The starting design is an 81-residue helical minibinder that lays its first helix across the target, a metal-binding protein from Actinomycetota. All structures and binding outcomes here are predictions, with no laboratory measurements behind them.

Target sequence: MFIDLNDLALRGGERHQRVYSLDVAPVVLGGAGYQVLVPDGVKVAVNRVAGGFLLDVSLDARVYGPCARCLQEAVLEVHAEQQEFAATAKGGWEGTELSEFIEELVADISAITREALVLALPAQIVCAPECKGLCPRCGHDLNVGCCACGPEGIDERWGVLKDLRLGDDVAP

Starting binder: NNNDEELQIPVLFRIERLEKRAEHIYKQLINAKSKEEKEELIEELKEIIKKLDKIESYSGLSDIIKSYIEFVKDSVKRRIQ

Early in that helix, binder Leu7, Pro10, Val11 and Phe13 cover a hydrophobic patch formed by target Leu54, Phe85, Trp93 and Leu98. Binder Arg14, Arg17 and Arg21 then pair with target glutamates, and binder His24 rests against target Val118 and Leu119.

## Trial 1

Q: What does the binder mutation p.Asn2Glu do?

A: Predicted binding is essentially unchanged, so the starting design remains the running best. Neither side chain, at the tip of the first helix, keeps contact with the target.

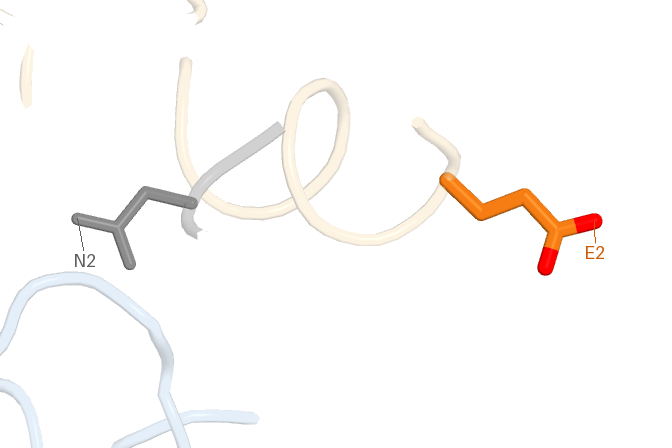
The p.Asn2Glu site, with the old binder overlaid on the new pose: old side chain gray, new orange, and no target residues (blue in other close-ups) near enough to draw. Each close-up shows one of several predicted models, with close polar atoms joined by dashes; a bond that most other predictions lack is treated as absent in the text.

## Trial 2

Q: How does p.Phe13Ser/p.Arg17Lys/p.Tyr58Ser fare?

A: It is predicted to destabilize the complex greatly. The original residues touch target Leu54, Glu84, Glu115 and Thr96, among others, whereas the mutant cannot be placed reliably. Lost packing may contribute, but no single mutation can be blamed.

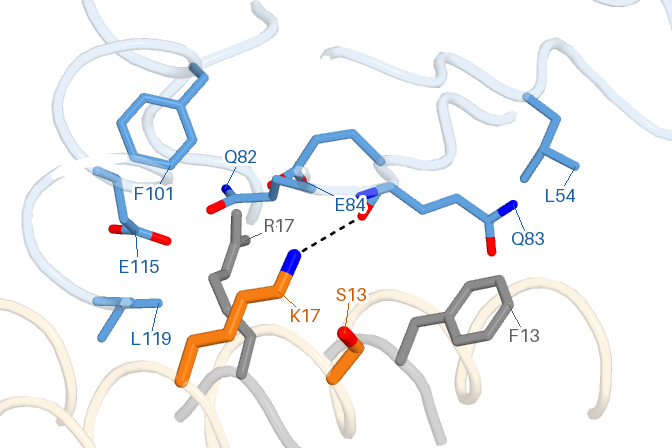
Mutations p.Arg17Lys and p.Phe13Ser near target Leu54, Glu84 and Glu115.

## Trial 3

Q: What follows from p.Asn2Ala/p.Leu7Asp/p.Pro10Asp?

A: Binding is predicted to be severely impaired, and the pose becomes uncertain. Binder Leu7 and Pro10 normally cover target Trp93, Phe85 and Leu98, a nonpolar surface where charged aspartates are probably costly to bury.

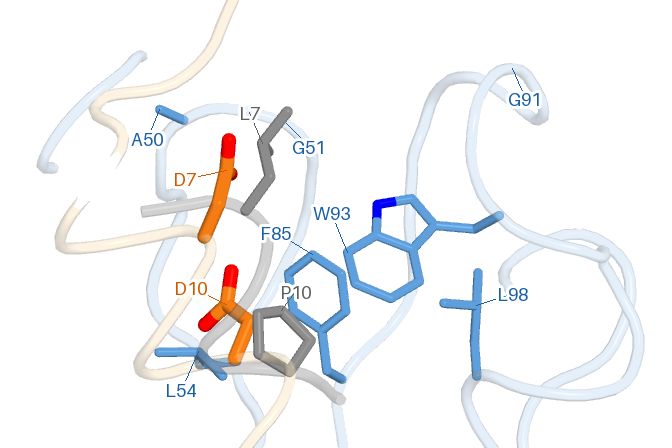
Mutations p.Leu7Asp and p.Pro10Asp beside target Phe85, Trp93 and Leu98.

## Trial 4

Q: And p.Leu7Tyr/p.Pro10Val/p.Arg21Ala?

A: Strong destabilization is predicted, with no dependable pose. Alanine cannot replace binder Arg21's salt bridges to target Glu100 and Glu115, and the other mutations reshape the surface facing the hydrophobic patch. Either effect could matter.

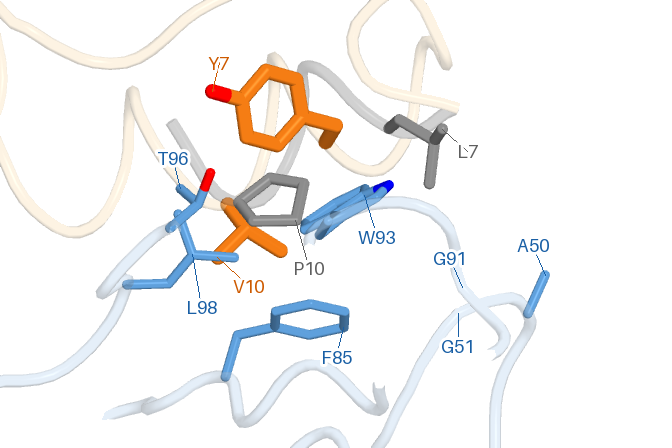
Mutations p.Leu7Tyr and p.Pro10Val with target Phe85, Trp93 and Leu98.

## Trial 5

Q: What is the effect of p.Lys20Ile?

A: It is predicted to impair binding. Binder Lys20 only grazes target Leu119, and the mutant's placement is unresolved, so the contacts explain little. A long, charged side chain may suit this position better than a branched hydrophobic one.

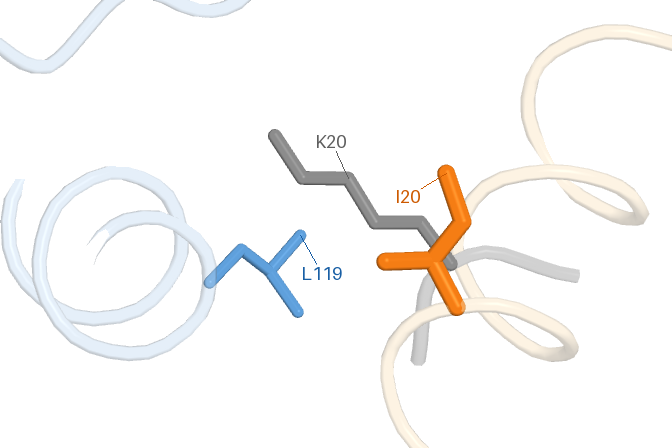
Mutation p.Lys20Ile next to target Leu119.

## Trial 6

Q: How does the complex respond to p.Phe13Val?

A: It is predicted to be greatly stabilized, and this design becomes the running best. Phenylalanine leans on target Leu54, while valine sits against target Gln83 and Glu84. Binder Pro10 gains contact with target Trp93, and binder Lys27 hydrogen-bonds to the target Leu121 backbone, although binder Tyr58 loses its bond to target Glu97. The smaller side chain may let the helix settle better.

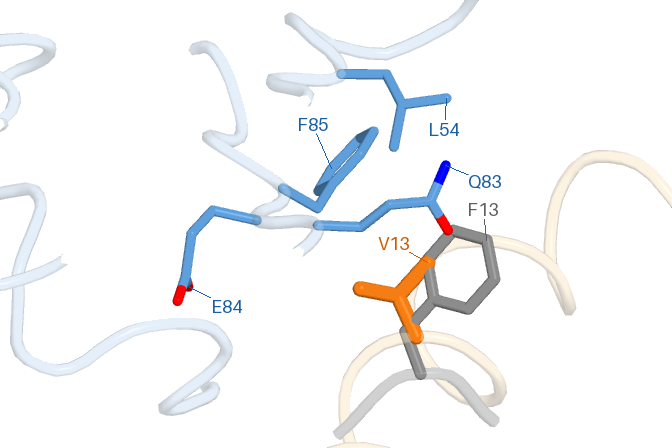
Mutation p.Phe13Val among target Leu54, Gln83, Glu84 and Phe85.

## Trial 7

Q: With binder Val13 in place, what does p.His24Phe do?

A: The mutation is predicted to impair binding sharply. Phenylalanine keeps histidine's contacts with target Val118 and Leu119 and adds target Leu29, so the contacts do not explain the loss. Histidine's smaller, polar ring may fit better.

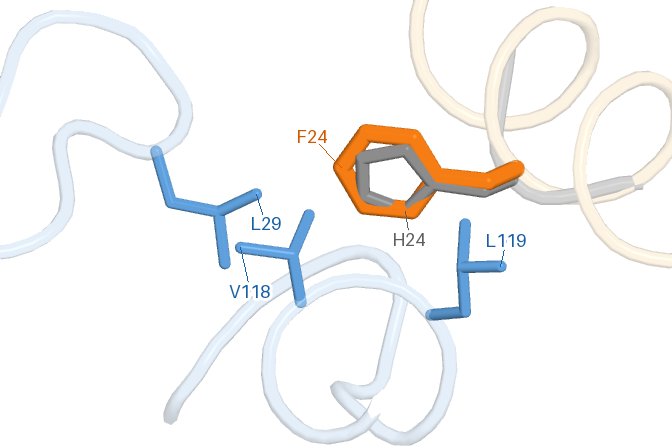
Mutation p.His24Phe with target Leu29, Val118 and Leu119.

## Trial 8

Q: What about p.Arg14His/p.Tyr58Phe?

A: The pair is predicted to destabilize the complex substantially. Binder residue 14 trades salt bridges with target Glu97 and Glu100 for a hydrogen bond to the target Leu98 backbone. In the binder's loop, Phe58 preserves tyrosine's packing against target Trp93 and Thr96. Lost charge pairing is a plausible cause, though neither mutation is tested alone.

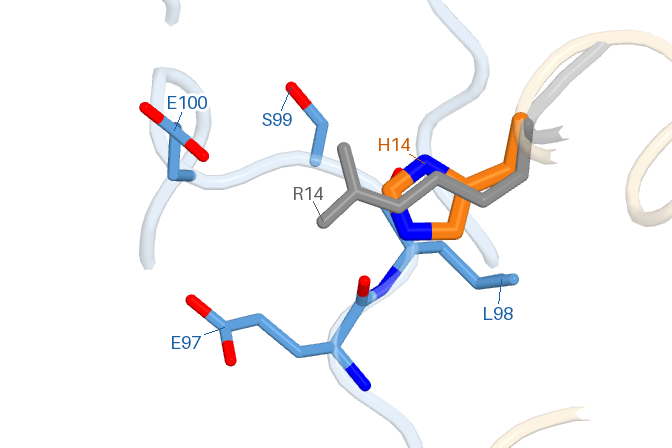
Mutation p.Arg14His beside target Glu97, Leu98 and Glu100.

## Trial 9

Q: How does p.Asn3Ser/p.Glu6Ala/p.His24Phe compare with the running best?

A: Predicted binding is heavily impaired. Binder residue 6 leaves target Ala50, while residue 24 exchanges target Leu119 for Leu29, Leu121 and Ala123. The binder shifts, making new contacts but losing Val13's packing and Lys27's hydrogen bond.

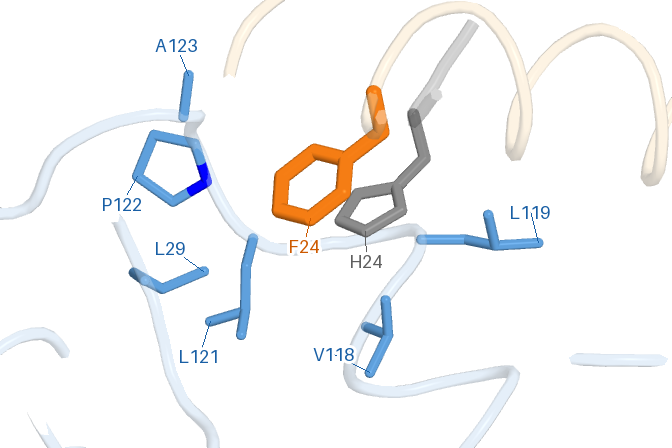
Mutation p.His24Phe amid target Leu29, Val118, Leu121 and Ala123.

## Trial 10

Q: What happens with only p.Asn3Ser/p.Glu6Ala?

A: The complex is predicted to be destabilized, though less severely. Binder Ser3 merely brushes target Trp93, and binder Ala6 lacks glutamate's contact with target Ala50. The same binder Val13 and Lys27 contacts disappear, so their loss does not require p.His24Phe.

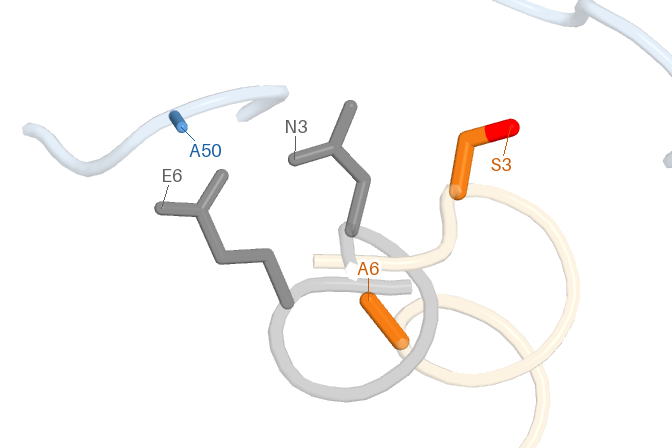
Mutations p.Glu6Ala and p.Asn3Ser with target Ala50.

## Trial 11

Q: What does p.Asn2Glu/p.Asn3Ser bring?

A: It is predicted to impair binding greatly. Neither position holds the target before or after, yet the pose moves and binder Pro10 parts from target Trp93 and Leu98. Local contacts offer no explanation.

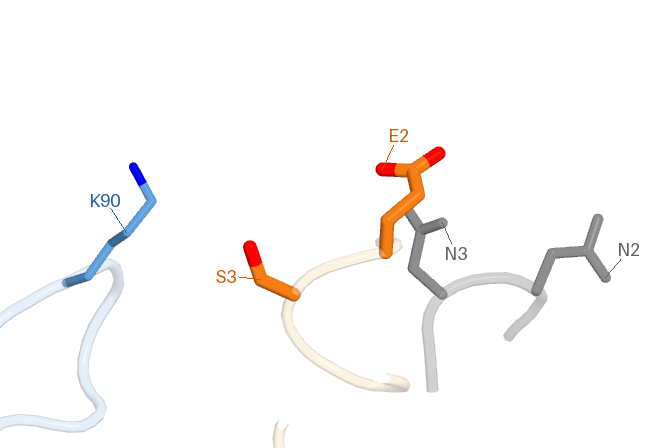
Mutations p.Asn3Ser and p.Asn2Glu near target Lys90, with the old binder overlaid on the new pose.

## Trial 12

Q: How does p.Arg17Asn/p.Gln28Leu turn out?

A: It is predicted to improve binding, and both mutations join the running best. Binder Asn17 gives up arginine's salt bridges to target Glu84 and Glu115, but hydrogen-bonds to Glu84 and retains the bond to the target Gln83 backbone. Binder Leu28 and Asn31 now meet target Ala123, and binder Lys20 engages target Gln82 and Leu119. The compact polar residue, the added packing or both may be responsible.

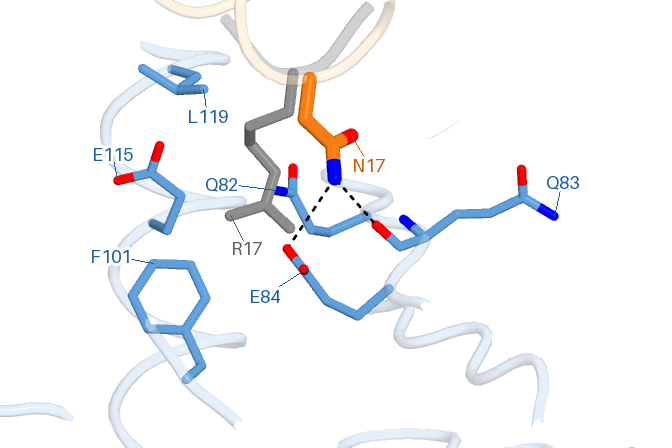
Mutation p.Arg17Asn facing target Gln82, Gln83, Glu84 and Glu115.

## Trial 13

Q: What comes of p.Lys20Met/p.Lys27Tyr?

A: The prediction is a large destabilization. The lysines donate hydrogen bonds to target Gln82 and the backbones of target Glu81 and Leu121. Binder Met20 only skims target Leu119, and binder Tyr27 lies against target Ala123, which apparently does not compensate.

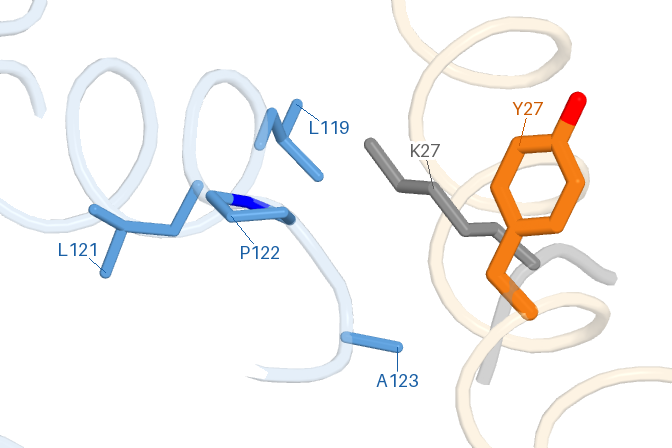
Mutation p.Lys27Tyr near target Leu121, Pro122 and Ala123.

## Trial 14

Q: And p.Arg21Met/p.Lys27Glu/p.Ile55Ser?

A: Together they are predicted to impair binding. Binder Met21 still touches target Leu119 but cannot form salt bridges with target Glu100 and Glu115. Binder Glu27 loses the bond to target Leu121, while binder residue 55, in the second helix, has no lasting contact in either form. The missing polar interactions probably contribute.

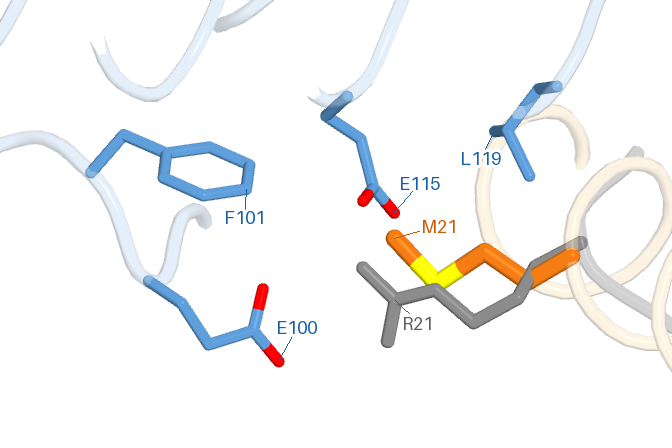
Mutation p.Arg21Met with target Glu100, Glu115 and Leu119.

## Trial 15

Q: What is the result of p.Asn3Ser/p.Val11Ala/p.Lys20Arg?

A: The combination is predicted to stabilize the complex and becomes the running best. Binder Ser3 makes no steady contact, Ala11 still touches target Trp93, and Arg20 keeps lysine's partners, target Glu81, Gln82 and Leu119. Elsewhere, binder Glu6 reaches target Gly51, and binder Tyr58 hydrogen-bonds to the target Glu94 backbone. A subtle adjustment of fit is possible, but no one mutation can take the credit.

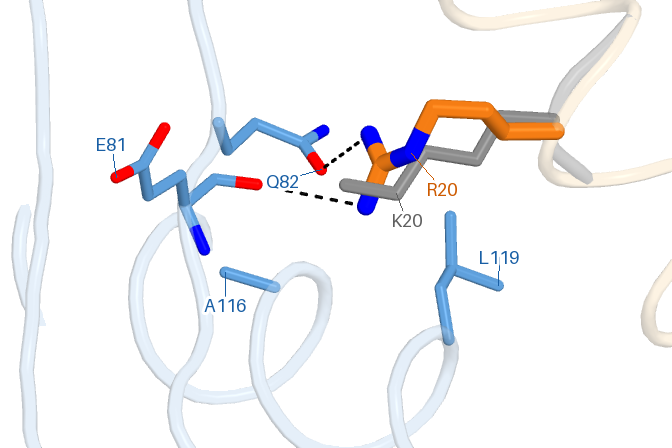
Mutation p.Lys20Arg beside target Glu81, Gln82 and Leu119.

## What the target wants

The overall best design carries p.Asn3Ser/p.Val11Ala/p.Phe13Val/p.Arg17Asn/p.Lys20Arg/p.Gln28Leu. Its interface is confidently modelled, and its predicted binding is greatly improved over the start.

Final binder: NNSDEELQIPALVRIENLERRAEHIYKLLINAKSKEEKEELIEELKEIIKKLDKIESYSGLSDIIKSYIEFVKDSVKRRIQ

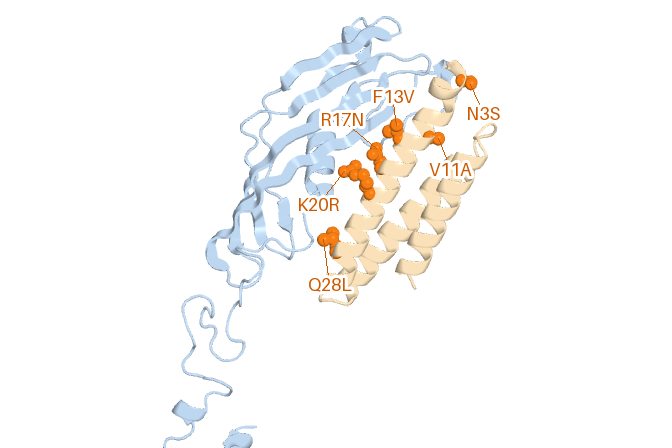
The whole final complex, with the target pale blue, the binder pale orange and side chains that differ from the start as orange spheres.

The predictions favor a helix with nonpolar residues at binder positions 7, 10 and 11, around target Trp93, Phe85 and Leu98. Valine at binder position 13, against target Gln83 and Glu84, is the only gain traced to a single mutation.

Farther along, the favored binder turns polar. Its Arg14 and Arg21 pair with the acidic patch around target Glu100 and Glu115, while Asn17, Arg20 or Lys20, and Lys27 donate hydrogen bonds to the target backbone. Histidine is preferred to phenylalanine at binder position 24. From outside the first helix, binder Lys51 pairs with target Glu100, and binder Ile55 and Tyr58 help cover target Trp93.

The predictions argue against acidic residues on the hydrophobic patch and against removing the positive side chains at binder positions 14, 20, 21 and 27, although most of that evidence comes from combined mutations.